# Nanobody substitutions against a transglycosylase SLT domain protein

The target is a transglycosylase SLT domain-containing protein from Alphaproteobacteria.

Target sequence: MLLGYAGSERGTLDGLIAHYATQYDVPEHLVRRVIVRESNYNPAARNGPYYGLMQISHATARGMGYRGEPAGLLDAETNLRYAVRYLAGAYMTAGHNDDRAVQFYARGYYYDAKRLGLLEKSGLR

Starting nanobody, numbered sequentially along its chain: QVQLQESGGGLVQAGGSLRLSCAVSGITVSKLAMYWYRQAPGKQRELVAIILTNGRIFYADSAKGRFTISRDNTKNTVYLQMDNLKPEDTAVYYCNAIRGYFRYWGQGTQVTVSS

Predicted structure:
Amino acid sequence: MLLGYAGSERGTLDGLIAHYATQYDVPEHLVRRVIVRESNYNPAARNGPYYGLMQISHATARGMGYRGEPAGLLDAETNLRYAVRYLAGAYMTAGHNDDRAVQFYARGYYYDAKRLGLLEKSGLR
Amino acid sequence: QVQLQESGGGLVQAGGSLRLSCAVSGITVSKLAMYWYRQAPGKQRELVAIILTNGRIFYADSAKGRFTISRDNTKNTVYLQMDNLKPEDTAVYYCNAIRGYFRYWGQGTQVTVSS
């Protein structure tokens, strides 16, 4: 139902973005920027180990608390729930700089967070 | 403890209206993000309407213009007004609430729209 997700769910997708951005203290525009860059709002996107709207790997999602199967990350809400948490860690590690947060999200930021004493706050422990 | 109970479902002819209610206990309804989902037999559950704690409202395209979500703080209840119902709206409707990291589900209420 790829077209159904992309076409019929944009309105509720905006609501889910607003919800998880608020929950993890991340600007909505930054979440949207990552979604555009990673999948252009295609929740069914797959690229190697990366899944869905924000192209999170199953390993990363498990680090954020996800306990389901990899394919579950093609569900828009599930993807946002765990990937926005990961972005929040990137944003924090980036000193709330948008461009650096996007770079950290894409490349990983474990050692940067460790150096800054942010592993627990970012959920990487 | 937070509890949700849906009501207002039933059988209605196409073009008719129903109002679903989600009664909330254990917390003031304004502290919850409230969601309405529906699931038809053999289909994936789909999100239909959202009202956030700050009052922002969002609808699925299939619901826009026909369904209205609202919150009544004095009755501690969230509503889904469904107008111009179509047979494809037939499903079990669930309210769902999110408070921080916790998610709460109602039991569901059946809506059946006959042609």

Every structure and every effect on binding described here is computed rather than measured.

## R103Y

Q: What happens when tyrosine replaces R103 in the binder's CDR3?

A: Computed binding goes down. In the starting design, R103 hydrogen-bonds to target Y20 and forms a salt bridge with target E77, while lying close to the positive charge of target R81. Tyrosine removes the charge and brings a rigid ring. The variant cannot be placed reliably on the target, so it is unclear which change matters. The starting sequence remains the working design.

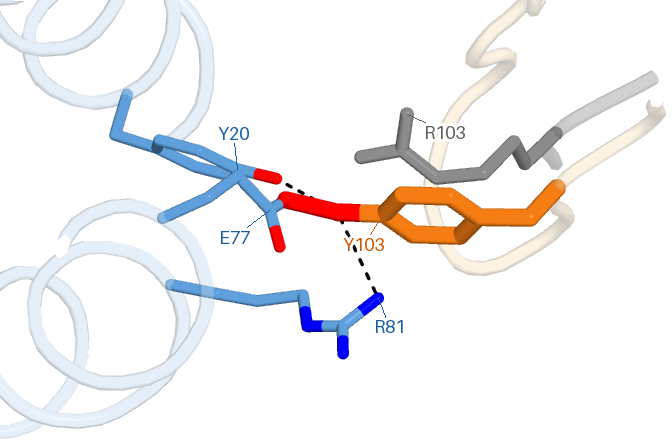
R103Y beside target Y20, E77 and R81, with the old side chain in gray, the new one in orange and target residues in blue. The close-ups each come from a single predicted structure, whose polar contacts are dashed; some don't hold up in repeat predictions, and the text doesn't count them.

## R103E

Q: How does reversing the charge at the same position affect the design?

A: R103E is predicted to weaken binding. Glutamate might complement target R81, but it would also face the negative charge of target E77. That repulsion is a possible cause, although the modelled complex is too uncertain to confirm it. The working design keeps R103.

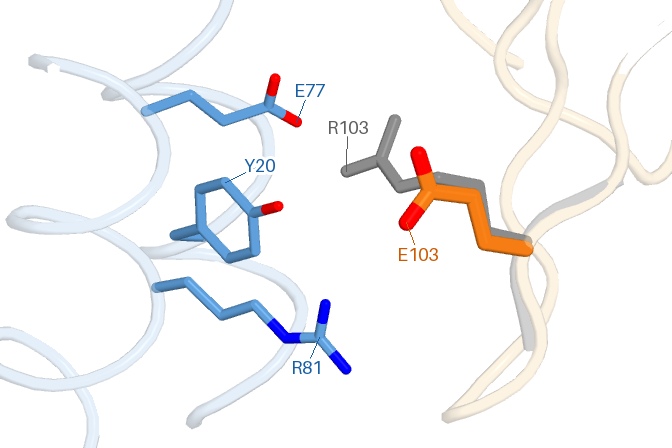
R103E overlaid on the working design's pose, with target Y20, E77 and R81.

## G100L

Q: What does a leucine in place of CDR3 residue G100 do?

A: It gives a predicted loss and is not kept. Binder G100 makes a backbone hydrogen bond to target Q23. Glycine needs little room and allows unusual backbone angles, so adding a side chain may crowd or strain the loop. No dependable pose shows where the leucine goes.

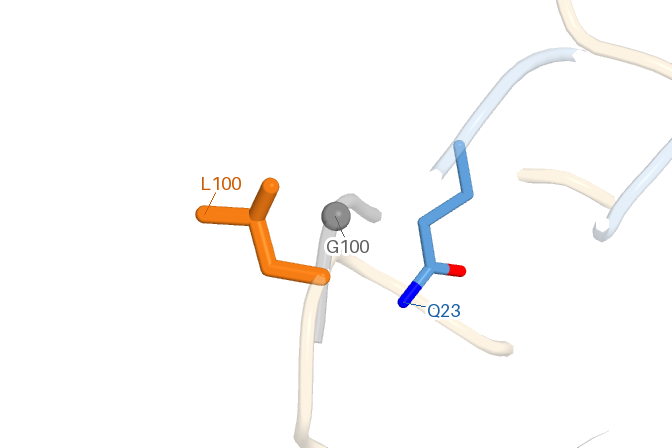
G100L shown with target Q23.

## Y35D

Q: How does the binder fare with aspartate instead of Y35 in CDR1?

A: Computed binding drops sharply. Y35 rests against target L16 and hydrogen-bonds to target H19, combining a nonpolar ring with a polar tip. Aspartate is probably too short to do the same job, and its charge is a poor match for leucine. The variant has no well-defined binding mode, and Y35 stays.

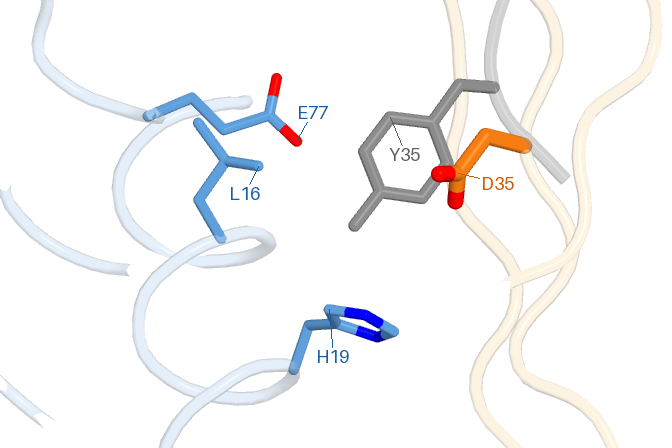
Y35D with target L16, H19 and E77.

## L52V

Q: What follows from shortening L52 in CDR2 to valine?

A: A large predicted loss follows. Binder L52 lies against target A18 and H19. Valine is also hydrophobic, but it branches closer to the backbone and may not reach this part of the helix. That remains an inference, since the variant's placement is uncertain. Leucine is retained.

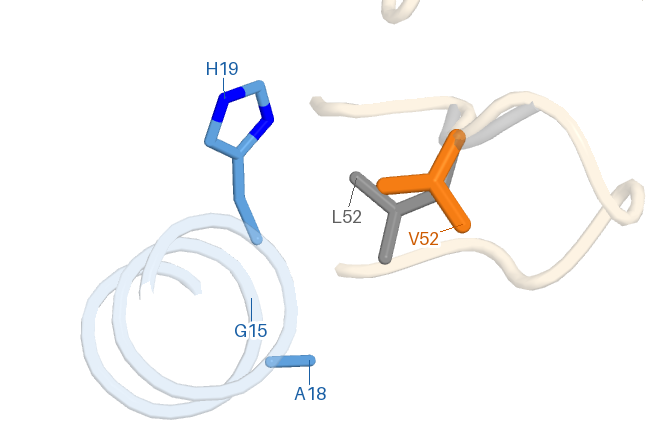
L52V superimposed on the working design's pose, near target G15, A18 and H19.

## Y59W

Q: What is the effect of enlarging CDR2 residue Y59 to tryptophan?

A: The substitution is predicted to be strongly deleterious and is dropped. Y59 only grazes target G11 and T12, and the variant yields no trustworthy pose. Such light contacts do not explain a loss of this size.

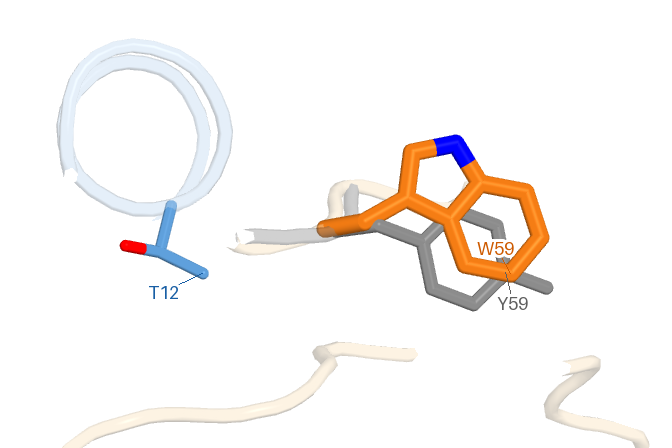
Y59W laid onto the working design's pose, beside target T12.

## F58L

Q: How does leucine compare with F58 in CDR2?

A: Computed binding is much weaker with leucine. F58 covers target D14 and G15. Because glycine has no side chain, it leaves a shallow patch on the helix that a flat ring may fit better than a branched chain. The variant does not dock convincingly, and the working design is unchanged.

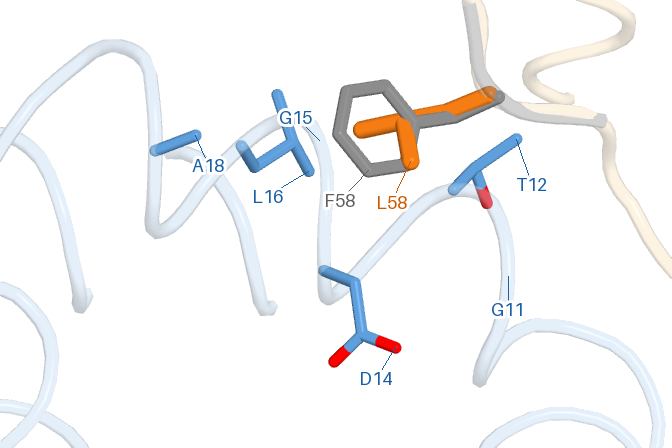
F58L overlaid on the working design's pose, with target G11, T12, D14, G15, L16 and A18.

## Y101Q

Q: What happens when glutamine takes the place of Y101 in CDR3?

A: The result is a predicted gain. Y101 leans on target Y24, whereas Q101 makes a backbone hydrogen bond to target R81. Glutamine also hydrogen-bonds to target Y24, so a flexible polar residue may suit this site better than a bulky ring. Y101Q is carried forward in the working design.

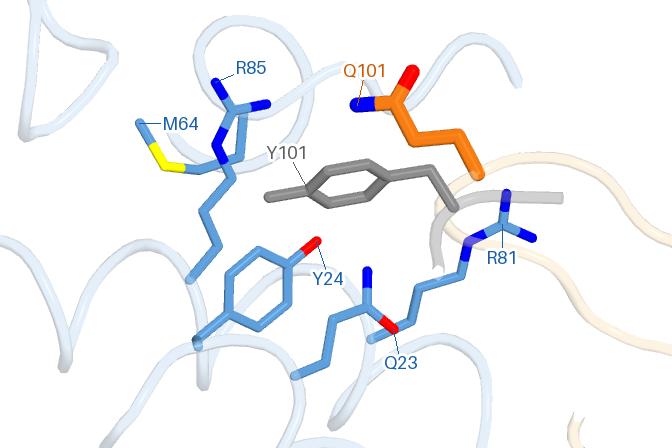
Y101Q among target Q23, Y24, M64, R81 and R85.

## L52H

Q: With Y101Q in place, how does histidine fare at binder position 52?

A: L52H is predicted to weaken binding greatly. It puts a polar, rigid ring where leucine meets target A18 and H19, and no reliable arrangement of the complex emerges. Taken with L52V, this suggests that the site needs both the reach and the nonpolar shape of leucine, which stays.

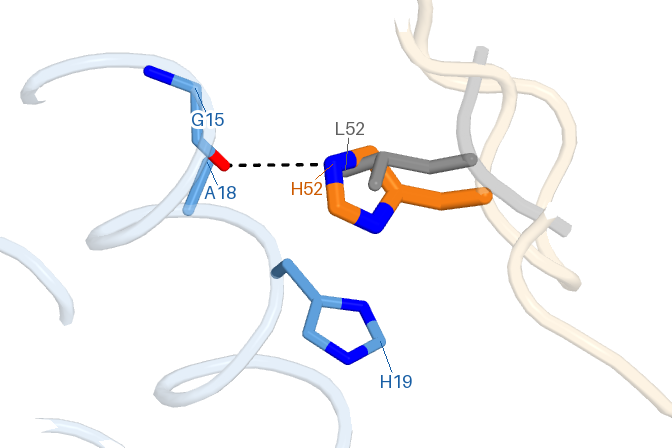
L52H with target G15, A18 and H19.

## G100Q

Q: What does glutamine do at binder position 100?

A: Computed binding goes down. In the working design G100 only brushes target Q23. Q100 makes a backbone hydrogen bond to that residue, but the hydrogen bond from binder Y35 to target H19 disappears. A local contact may thus come at the cost of fit elsewhere. Glycine is kept, having outperformed both a polar and a nonpolar replacement.

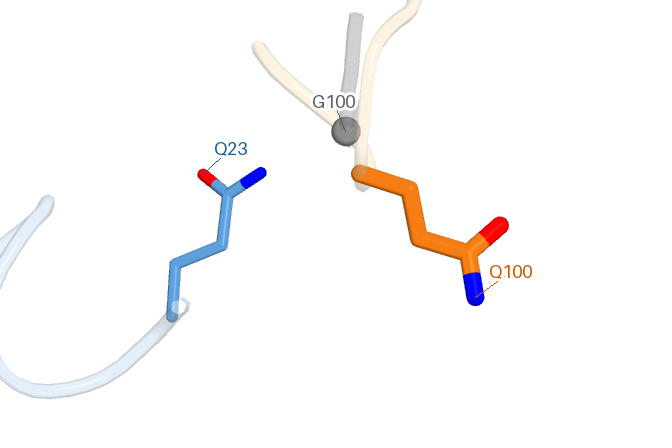
G100Q beside target Q23.

## R56H

Q: How does the design respond when R56 in CDR2 becomes histidine?

A: It suffers a large predicted loss. R56 forms a salt bridge with target E28, while the shorter, mostly neutral histidine finds no lasting partner. Binder Y37 also loses its hydrogen bond to target E77, and binder E46 comes near the like-charged target E9. The salt bridge may therefore help orient the whole binder. R56 remains.

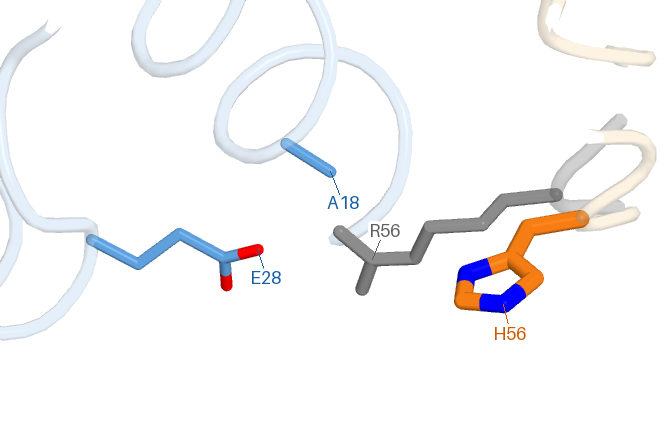
R56H with target A18 and E28.

## F58K

Q: What comes of putting lysine at binder position 58?

A: Computed binding falls steeply, so F58 is kept. In the working design its ring spans target D14, G15 and A18. Lysine could in principle pair with the aspartate, but no credible pose supports this. A flexible charged chain is probably a poor substitute for the ring's broad face.

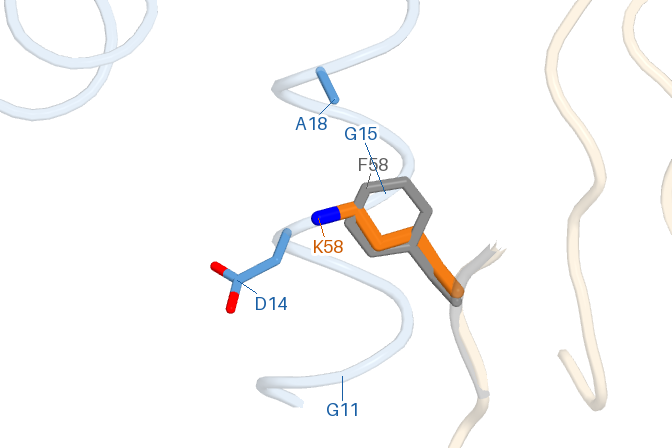
F58K placed on the working design's pose, with target G11, D14, G15 and A18.

## N54T

Q: What is the effect of threonine in place of N54 in CDR2?

A: N54T is predicted to be deleterious and is set aside. Neither asparagine nor threonine holds a steady contact with the target, so the contacts offer no explanation.

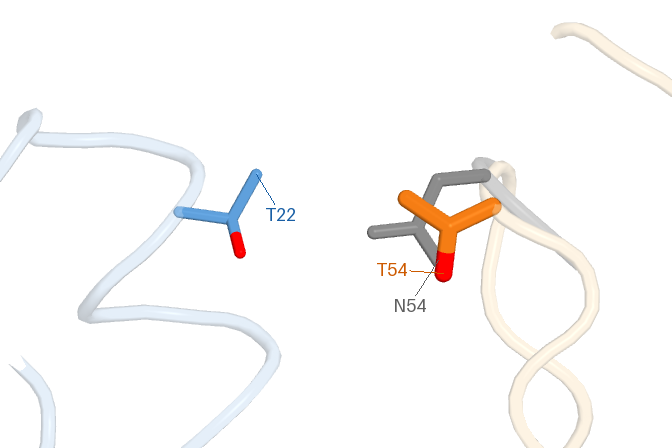
N54T shown with target T22.

## F58W

Q: How does a larger aromatic ring, tryptophan, fare at binder position 58?

A: It brings a large predicted loss. Tryptophan may be too big for the patch that phenylalanine occupies over target D14, G15 and A18, though the variant's pose is unresolved. Leucine and lysine also do poorly here, which suggests that size and flatness both matter. F58 stays.

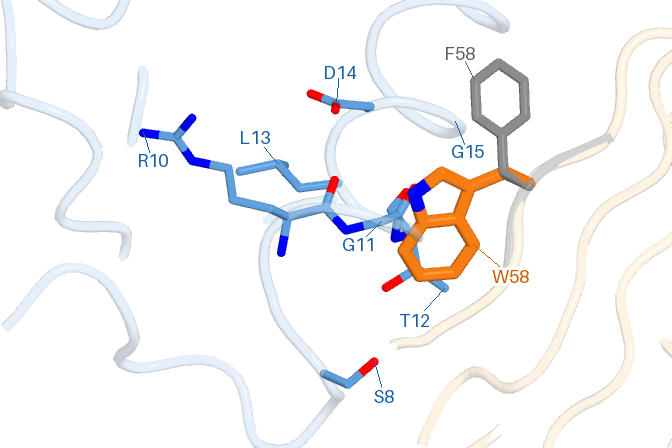
F58W superimposed on the working design's pose, with target residues including G11, T12, D14 and G15.

## N54R

Q: What happens with arginine at binder position 54?

A: Computed binding declines. Despite its length, arginine engages the target no more steadily than asparagine, and binder Y35 loses its hydrogen bond to target H19. Since threonine is also unfavorable, N54 may matter indirectly, perhaps through the shape of CDR2. It is retained.

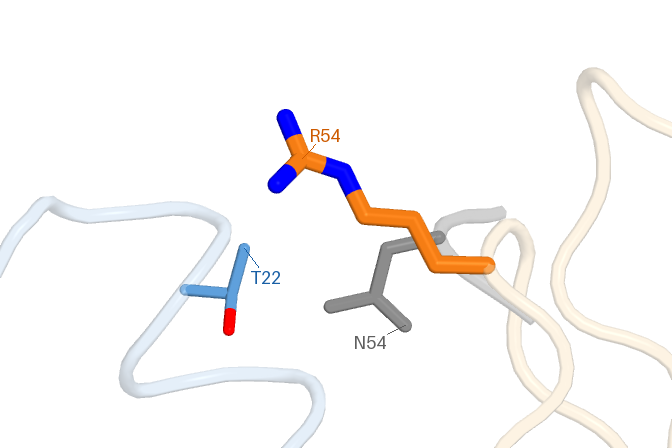
N54R shown with target T22.

## I50V

Q: What does trimming I50 in CDR2 to valine do?

A: It is predicted to weaken binding severely. I50 nestles against target T12, G15 and L16, on neighboring turns of a helix. Valine is only one carbon smaller, but it may leave a gap that the target's glycine cannot fill. The variant's position on the target is uncertain, and isoleucine is kept.

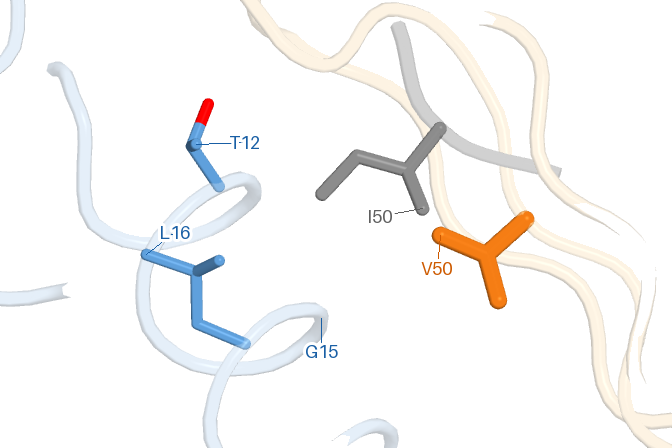
I50V with target T12, G15 and L16.

## I98H

Q: How does histidine compare with I98 in CDR3?

A: Computed binding goes up. Both residues sit against target H19, and the histidine ring may be the better match for that polar aromatic neighbor. Elsewhere, binder R103 now presses against target R81, while binder Y37 loses its hydrogen bond to target E77, so the contacts point to no single cause. I98H joins Y101Q in the working design.

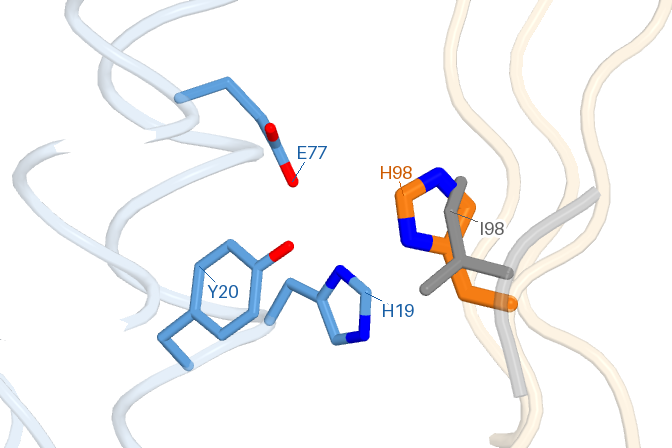
I98H beside target H19, Y20 and E77.

## R103M

Q: In the I98H/Y101Q design, what happens when methionine replaces R103?

A: R103M is predicted to be beneficial and is adopted. Arginine's hydrogen bond to target Y20 and salt bridge with target E77 go, and methionine makes only glancing contact with target R81. Binder Q101 also loses its hydrogen bonds to target Y24 and R81.

Relief of the repulsion between binder R103 and target R81 may outweigh these losses. Charge cannot be the whole explanation, because tyrosine and glutamate also remove that repulsion yet give predicted losses. A neutral, flexible chain may fit best, but those variants lack I98H/Y101Q, so the surrounding loop could also matter.

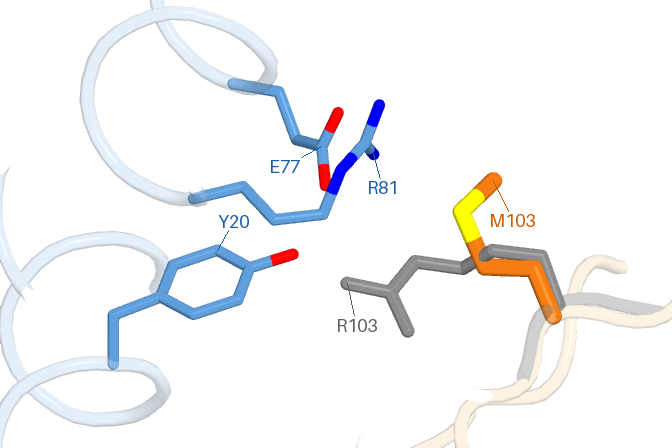
R103M with target Y20, E77 and R81.

## I98H/Y101Q/R103M

The best design overall carries I98H/Y101Q/R103M, all in CDR3. It shows a large predicted gain over the starting nanobody, and its interface is modelled with confidence.

Final sequence: QVQLQESGGGLVQAGGSLRLSCAVSGITVSKLAMYWYRQAPGKQRELVAIILTNGRIFYADSAKGRFTISRDNTKNTVYLQMDNLKPEDTAVYYCNAHRGQFMYWGQGTQVTVSS

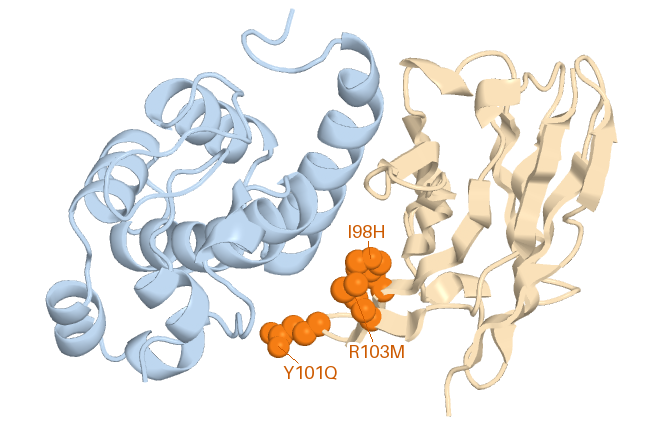
The whole final complex, with the target in pale blue, the binder in pale orange and the I98H/Y101Q/R103M side chains as orange spheres.

## What this target wants from a binder

The predictions favor a close, mostly nonpolar fit along the target helix from T12 to H19. Binder L47 and I50 cover target T12 and L16, and binder I50 and F58 meet the shallow patch at target G15. Target H19 is surrounded by binder A33, Y35, L52 and H98, with Y35 supplying a hydrogen bond. The preferred side chains are a hydroxyl-bearing ring at 35, isoleucine and leucine with their full reach at 50 and 52, a phenyl ring at 58 and histidine at 98.

Polar contacts border this core. Binder R56 provides a long, positive side chain for target E28, framework residue D61 lies against target G7 and S8 and hydrogen-bonds to the S8 backbone, and binder G100 makes a backbone hydrogen bond to target Q23. Binder A33, L47 and D61 are never varied, so their roles rest on the modelled structure alone. In CDR3 the predictions also favor glutamine at 101 and, alongside I98H/Y101Q, methionine at 103, although neither is a major contact in the final complex.

The predictions argue against shortening binder residues 50, 52 or 56, putting charge at 35 or 58, enlarging the rings at 58 or 59, or adding bulk at 100. They also favor leaving N54 alone, since a residue with no steady target contact is not necessarily free to change.